Our target is the polymerase beta nucleotidyltransferase domain-containing protein from Mucilaginibacter.

The target sequence: MQSIAKYQQLMLPVLKKYQIRRASIFGSVAKGYDTAESDVDLLIETEPGFTLFNLLQLEEEMATLLHKRVDLVEFDAIKQSIKEEVLQSAVVIL

The starting binder, a nanobody whose residues I number straight along the chain: DVQLQASGGGSVQAGGSLRLSCVASQNIDDFLSVGWYRQVPGSQRERVALIKYAYIEYAGSVEGRFTISRDNAKNSIYLQMNNLKPEDSAVYYCRAKRADSYWGQGTQVTVSS

Every structure and every binding outcome in this talk is computed, not measured, so please hear each one as a prediction.

Trial one is Phe31Trp. Phe31 sits in the binder's first CDR loop, where it only grazes the target's Ile82. Engineered into the working design, here still the starting binder, the substitution is predicted to preserve binding to the target, so it isn't carried forward. Trp31 also just brushes Ile82. Nearby, the binder's Asp30 gains a salt bridge with the target's Lys79, while Asp100 loses a hydrogen bond to Tyr33. A bigger aromatic ring probably matters little where there is so little contact.

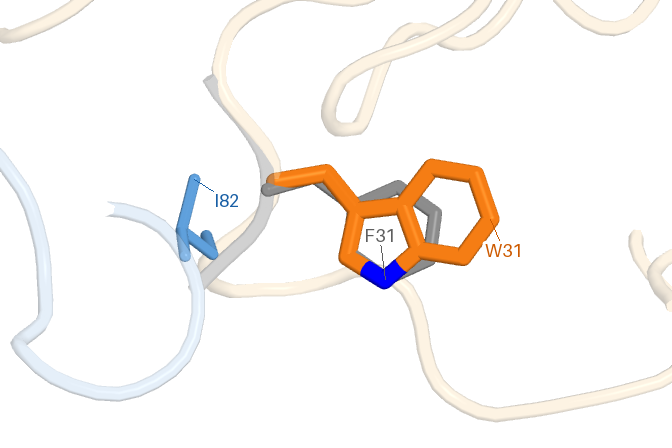
Close-up of Phe31Trp, with the old side chain in gray, the new one in orange and the target's Ile82 in blue. Throughout, dashed lines are the polar contacts of just the one model drawn; the text goes by what most predictions agree on, which may be fewer bonds.

Trial two is Asp30Glu/Glu57Arg. Asp30, in CDR1, packs against the target's Lys79 and Ile82 and hydrogen-bonds to Ser81. Glu57, in CDR2, packs on Leu56 but sits near Glu59, a like charge. The variant is compared with the working design, and its predicted binding is judged equivalent. We keep the working design. Arg57 now forms a salt bridge with Glu59, as opposite charges should, but Glu30 makes only slight contact with Lys79, Ser81 and Ile82. Perhaps the gain and the loss offset each other.

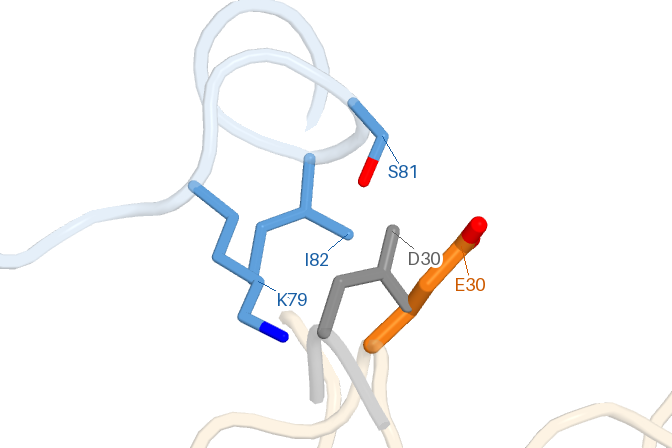
Close-up of Asp30Glu, with the target's Lys79, Ser81 and Ile82.

Trial three is Phe31Leu/Lys52Asp. Phe31 we know. Lys52, in CDR2, has a salt bridge with the target's Glu59 and a hydrogen bond to the backbone of Leu72. Applied to this binder, the pair is predicted to be neutral for binding the target, and the working design stands. That is instructive, because Asp52 holds nothing on the target and Leu31 still only grazes Ile82. Elsewhere, Asp30 picks up a salt bridge with Lys79, which may help to cover the loss.

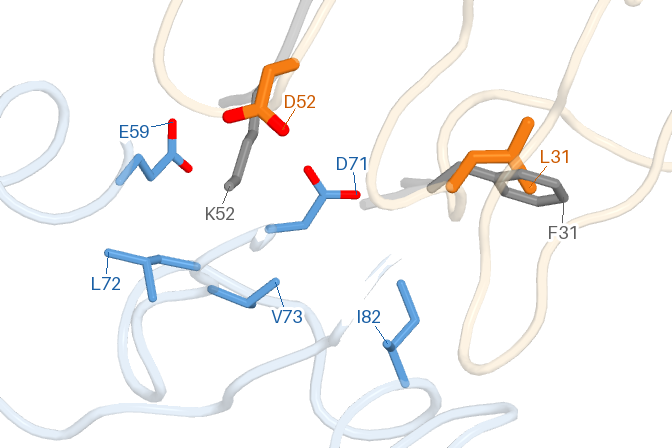
Close-up of Lys52Asp and Phe31Leu, with the target's Glu59, Asp71, Leu72, Val73 and Ile82.

Trial four is Leu32Tyr. Leu32, in CDR1, packs into a greasy patch of the target: Phe26, Val73, Ile78 and Ile82. With this substitution, the binder is predicted to bind more strongly than the working design. It becomes the new working design. Tyr32 keeps Phe26 and Val73, gives up Ile78 and Ile82, and adds packing and a hydrogen bond to Asp71. The hydroxyl group may be what helps, since leucine has no polar group to offer. But other contacts shift too: Asp30 now bridges Lys79, and Lys97 bridges Asp39.

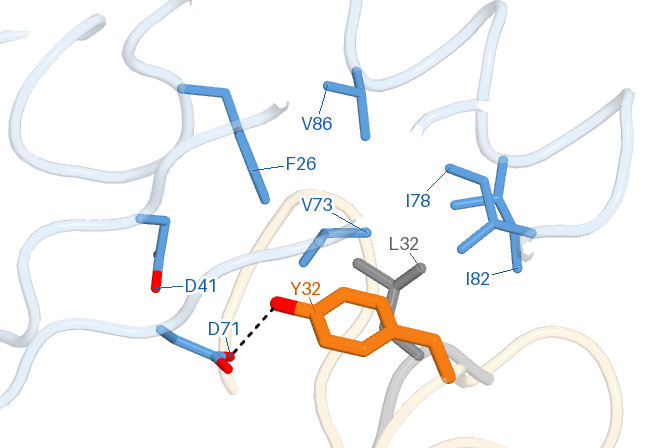
Close-up of Leu32Tyr, with the target's Phe26, Asp41, Asp71, Val73, Ile78, Ile82 and Val86.

Trial five is Asp29Tyr/Phe31Trp. In the working design, Asp29 in CDR1 has a salt bridge with the target's Lys79, and Phe31 still barely reaches Ile82. Engineered in together, these substitutions are predicted to loosen binding to the target, so we leave them behind. Neither Tyr29 nor Trp31 keeps a steady contact. The likely cost is the negative charge facing Lys79, though the pair doesn't prove it.

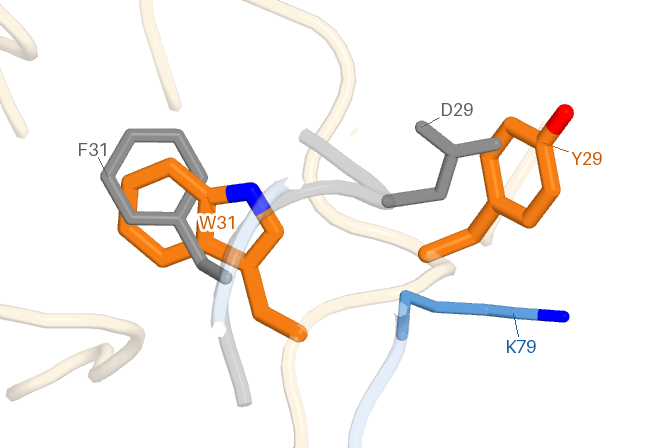
Close-up of Asp29Tyr and Phe31Trp, with the target's Lys79.

Trial six is Asp29Glu, at that same salt bridge with Lys79. The variant is set against the working design, and its predicted binding is judged equivalent. Nothing is carried forward. Glu29 touches Lys79 only lightly, yet it keeps the negative charge, which may be enough here.

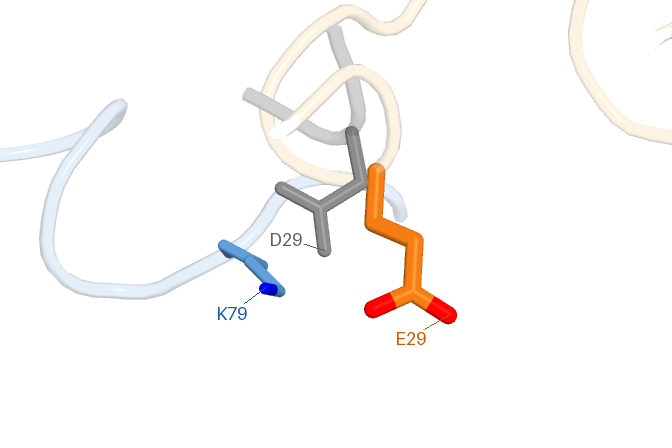
Close-up of Asp29Glu, with the target's Lys79.

Trial seven is Asp29Trp/Asp100Trp. Asp29 bridges Lys79, as before. Asp100, in CDR3, has a salt bridge with the target's Lys31 and a hydrogen bond to Tyr33, with Glu85 close by as a like charge. Applied to this binder, the pair is predicted to be detrimental to binding the target, and the working design is unchanged. Trp29 packs on Lys79, and Trp100 packs on Ser28 and Lys31. So there is contact, but two acids facing lysines are gone, and that is the plausible cause. We can't divide the blame between them.

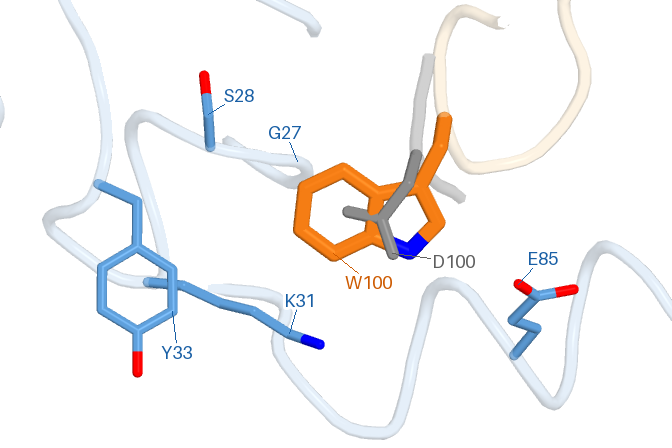
Close-up of Asp100Trp, with the target's Gly27, Ser28, Lys31, Tyr33 and Glu85.

Trial eight is Ala54Arg/Arg98Lys. Ala54, in CDR2, has no steady contact with the target. Arg98, in CDR3, has a salt bridge with Glu85. With both substitutions, the binder is predicted to bind far more strongly than the working design, and it takes over that role. Arg54 packs on the target's Leu52, Leu55 and Glu74, and forms a salt bridge with Glu74. Lys98 keeps the bridge to Glu85 and packs on it as well. The new charge pair at Glu74 is an attractive explanation, but the two substitutions arrive together.

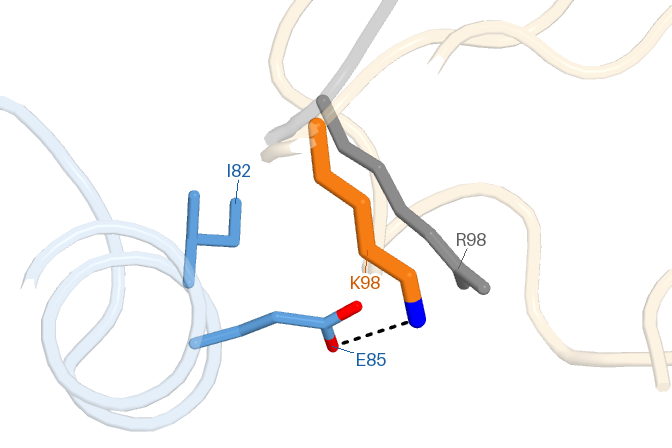
Close-up of Arg98Lys, with the target's Ile82 and Glu85.

Trial nine is Tyr53Ile. Tyr53, in CDR2, packs on the target's Val73, Glu74, Ala77 and Ile78, and hydrogen-bonds to Glu74, both to its backbone and to its side chain. Engineered into the working design, the substitution is predicted to preserve binding to the target. We don't adopt it. Ile53 keeps only Ala77 and Ile78, and Tyr32 loses its hydrogen bond to Asp71. A nonpolar side chain suits those two nonpolar neighbors, which may make up for the lost hydrogen bonds.

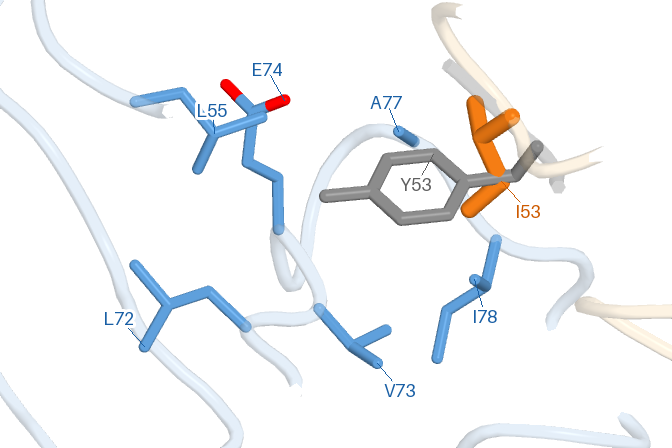
Close-up of Tyr53Ile, with the target's Leu55, Leu72, Val73, Glu74, Ala77 and Ile78.

Trial ten is Tyr32Arg/Lys97Tyr. Tyr32 packs on the target's Phe26, Val73 and Ile82 and hydrogen-bonds to Asp71. Lys97, in CDR3, has salt bridges with Asp41 and Asp71. The variant is compared with the working design, and its predicted binding is judged far worse. The working design stays. The model can't settle on a reliable docked arrangement, so there are no new contacts to read. Losing the positive charge opposite two aspartates may be part of it, but the pair can't tell us.

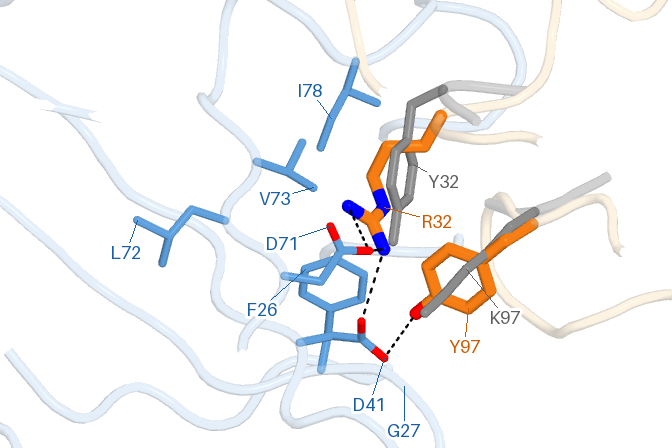
Close-up of Tyr32Arg and Lys97Tyr, with the target's Phe26, Gly27, Asp41, Asp71, Leu72, Val73 and Ile78.

Trial eleven is Tyr32Leu/Tyr53Ile. We've just met both tyrosines: Tyr32 against the greasy patch and Asp71, Tyr53 against Glu74 and its neighbors. Applied to this binder, the pair is predicted to be beneficial for binding the target, and it becomes the new working design. Leu32 packs on Phe26, Val73, Ile78 and Ile82, and Ile53 packs on Ile78. Several salt bridges drop out, including Lys52 to Glu59 and Lys98 to Glu85, while Arg47 gains one with Asp71. Two nonpolar side chains may simply suit this nonpolar patch. Tyr53Ile alone was neutral, so the benefit may need leucine at 32, or the combination.

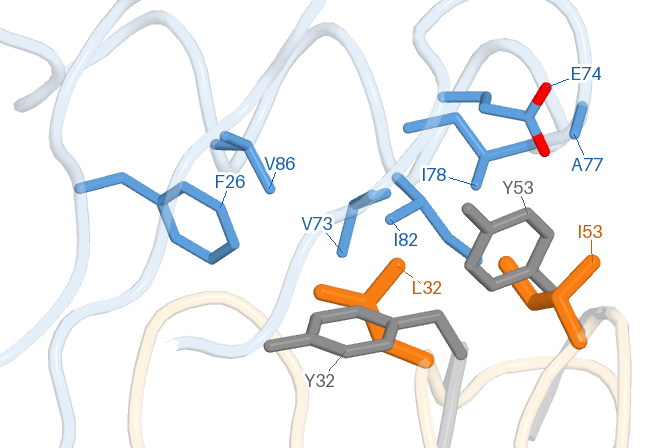
Close-up of Tyr32Leu and Tyr53Ile, with the target's Phe26, Val73, Glu74, Ala77, Ile78, Ile82 and Val86.

Trial twelve is Ile56Thr. Ile56 is in CDR2 but has no steady contact with the target. This binder is predicted to bind as strongly as the working design, which we keep. Thr56 makes no steady contact either, so the polarity change probably goes unnoticed by the target.

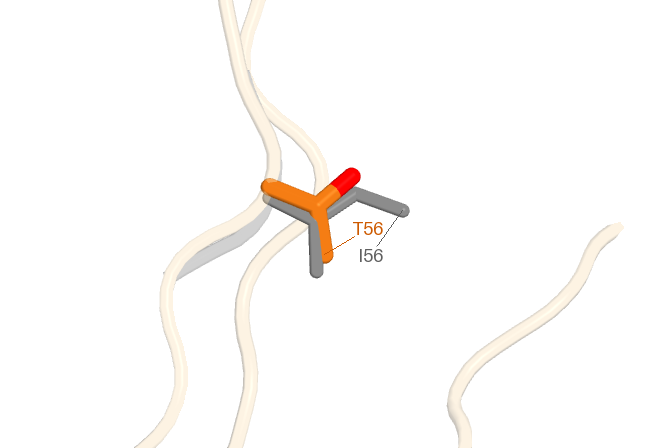
Close-up of Ile56Thr, with no target residue near enough to be drawn.

Trial thirteen is Phe31Tyr/Ile53Val. Phe31 grazes Ile82, and Ile53 packs on Ile78. Engineered into the working design, the pair is predicted to preserve binding to the target, and isn't carried forward. Tyr31 has no steady contact. Val53 packs on Ala77 and Ile78, so a slightly smaller nonpolar side chain seems to do the same job.

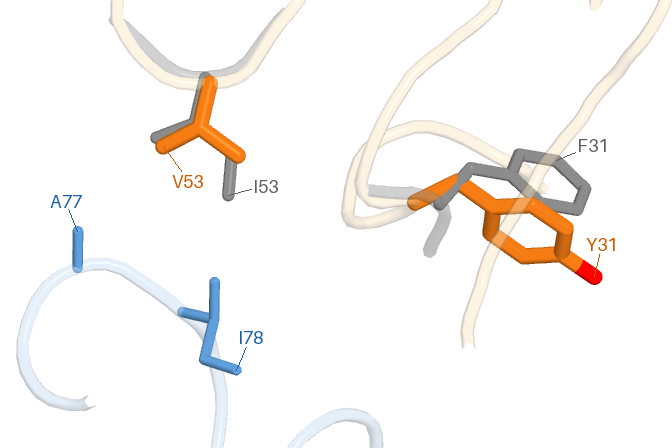
Close-up of Ile53Val and Phe31Tyr, with the target's Ala77 and Ile78.

Trial fourteen is Arg54Pro/Tyr55Pro, both in CDR2. Arg54 packs on the target's Leu52 and Leu55 and bridges Glu74. Tyr55 packs on Leu52, Leu56 and Glu59, with a hydrogen bond to Glu59. The variant is judged against the working design, and its predicted binding is far worse. We stay where we are. Pro54 hardly meets Leu52, while Pro55 still packs on Leu52 and Leu56. Proline's side chain can replace neither the charge nor the hydrogen bond, which likely hurts.

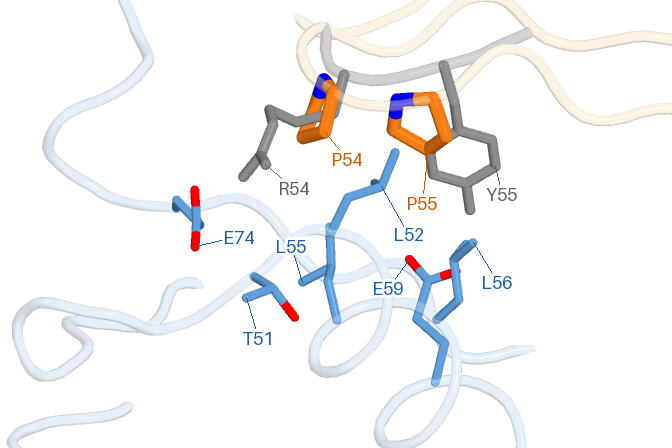
Close-up of Tyr55Pro and Arg54Pro, with the target's Thr51, Leu52, Leu55, Leu56, Glu59 and Glu74.

Trial fifteen is Phe31Lys/Asp100Tyr. The binder's Phe31 grazes Ile82, and its Asp100 bridges the target's Lys31. Applied to this binder, the pair is predicted to be strongly detrimental to binding the target, so the working design holds. Tyr100 packs on the target's Lys31 and hydrogen-bonds to it, but the opposite charge is gone. Asp30 also loses its bridge to Lys79. Lost charge pairing is the likeliest reason, with the share of each substitution unknown.

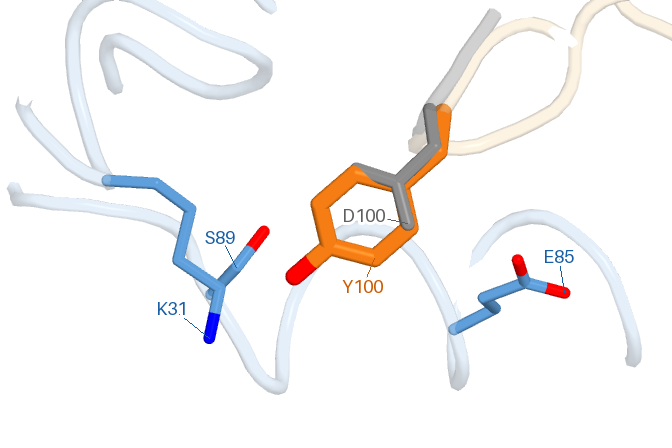
Close-up of Asp100Tyr, with the target's Lys31, Glu85 and Ser89.

Trial sixteen is Phe31Val/Asp100Gln, at the same two positions with the same starting contacts. This binder is predicted to bind more weakly than the working design, and we set it aside. Val31 has no steady contact. Gln100 keeps a hydrogen bond to the target's Lys31 but carries no charge, which again may be what is missed.

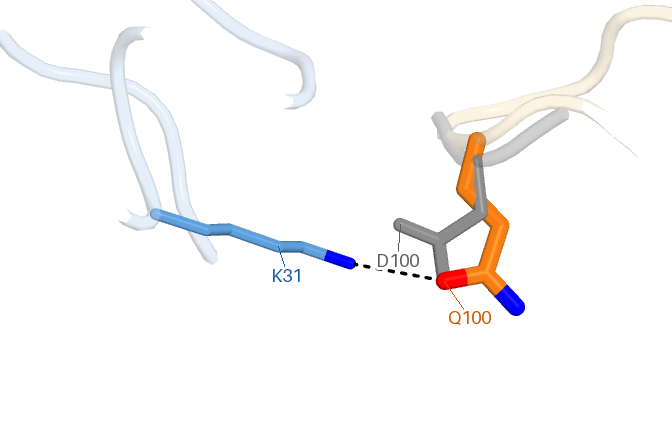
Close-up of Asp100Gln, with the target's Lys31.

Trial seventeen is Tyr55Glu. Tyr55 packs on Leu52, Leu56 and Glu59 and hydrogen-bonds to Glu59. Engineered into the working design, the substitution is predicted to loosen binding to the target, and we don't take it. Glu55 loses all that packing and sits near Glu59, where two negative charges should repel.

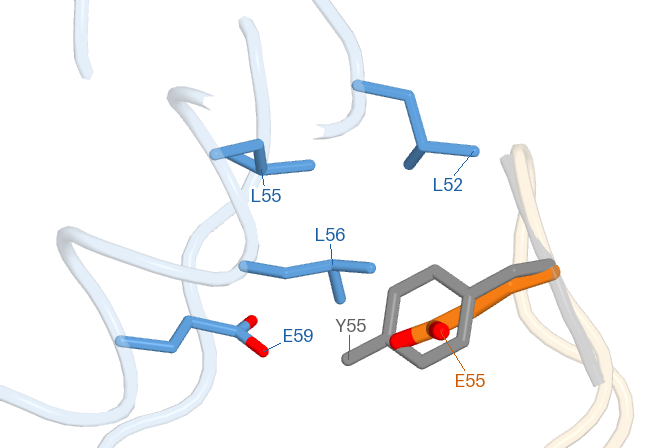
Close-up of Tyr55Glu, with the target's Leu52, Leu55, Leu56 and Glu59.

Trial eighteen is Arg54Ile. Arg54 packs on Leu52 and Leu55 and bridges Glu74. The variant is compared with the working design, and its predicted binding is judged worse. The working design remains. Ile54 still packs on Leu52, but it can't pair with Glu74, so the charge probably matters.

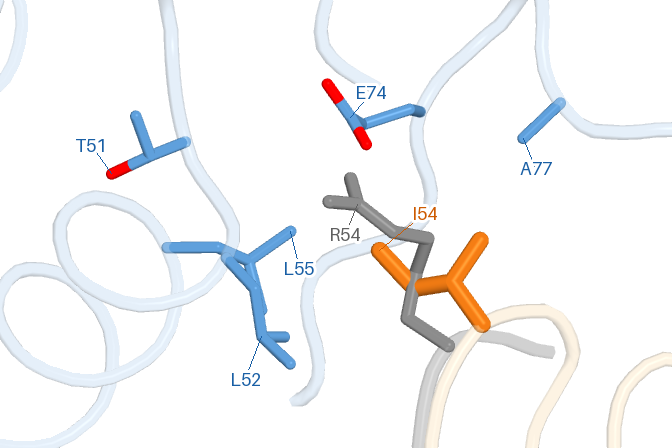
Close-up of Arg54Ile, with the target's Thr51, Leu52, Leu55, Glu74 and Ala77.

Trial nineteen is Glu57Lys/Tyr102Phe. Glu57 now has a salt bridge with the target's Arg69, though Asp71 is a like charge nearby. Tyr102, in CDR3, just touches Glu85. Applied to this binder, the pair is predicted to be detrimental to binding the target, and it goes no further. Lys57 pairs with Glu60 instead, and Phe102 has no steady contact. Giving up the charge match with Arg69 may be the cost. In trial two, Glu57 had no such bridge to lose.

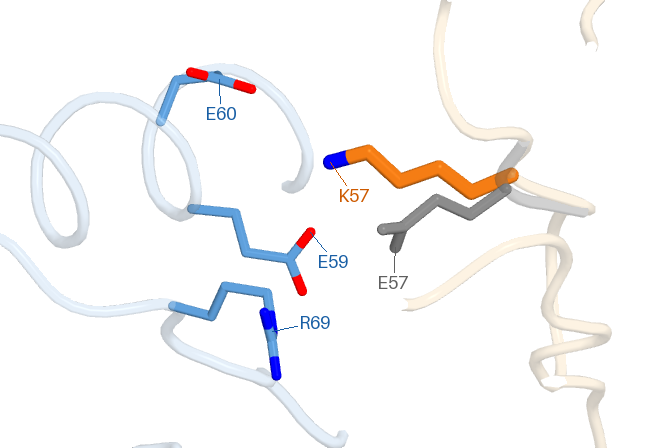
Close-up of Glu57Lys, with the target's Glu59, Glu60 and Arg69.

That was the last trial. The best design is the one from trial eleven, predicted to bind far better than the starting binder. It carries Tyr53Ile, Ala54Arg and Arg98Lys, with leucine back at 32.

The final sequence: DVQLQASGGGSVQAGGSLRLSCVASQNIDDFLSVGWYRQVPGSQRERVALIKIRYIEYAGSVEGRFTISRDNAKNSIYLQMNNLKPEDSAVYYCRAKKADSYWGQGTQVTVSS

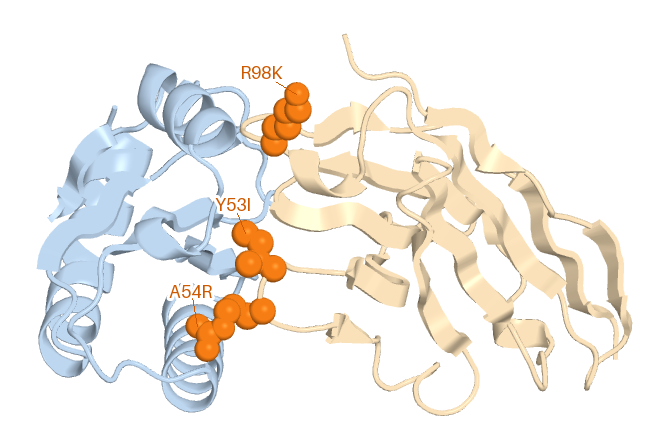
The whole final complex, target in pale blue and binder in pale orange, with the side chains that differ from the start as orange spheres.

So what does this target want from a binder? The predictions favor nonpolar side chains at 32 and 53, against Phe26, Val73, Ile78 and Ile82. At 53, isoleucine and valine look interchangeable. At 32, tyrosine helped in the starting binder and leucine came with a gain later, so the choice seems to depend on its neighbors.

Next door, they favor arginine at 54, reaching Glu74 and packing on Leu52 and Leu55, and tyrosine at 55, over Leu52, Leu56 and Glu59. Those two have the clearest support, because single substitutions there weaken predicted binding.

At the edges, charge should match charge. Acids at 29 and 100 suit Lys79 and the target's Lys31, and every replacement of Asp100 fared worse, though never alone. Glutamate at 57 looks useful once it meets Arg69. Lysine at 97 faces Asp41, but its value was never isolated, nor was that of lysine at 98.

Positions 31 and 56 look forgiving, with one caution: lysine at 31 appears only in a pair that did badly. What the predictions advise against is proline across 54 and 55, a negative charge at 55 beside Glu59, and uncharged replacements for the acid at 100, even ones that still touch the target's Lys31.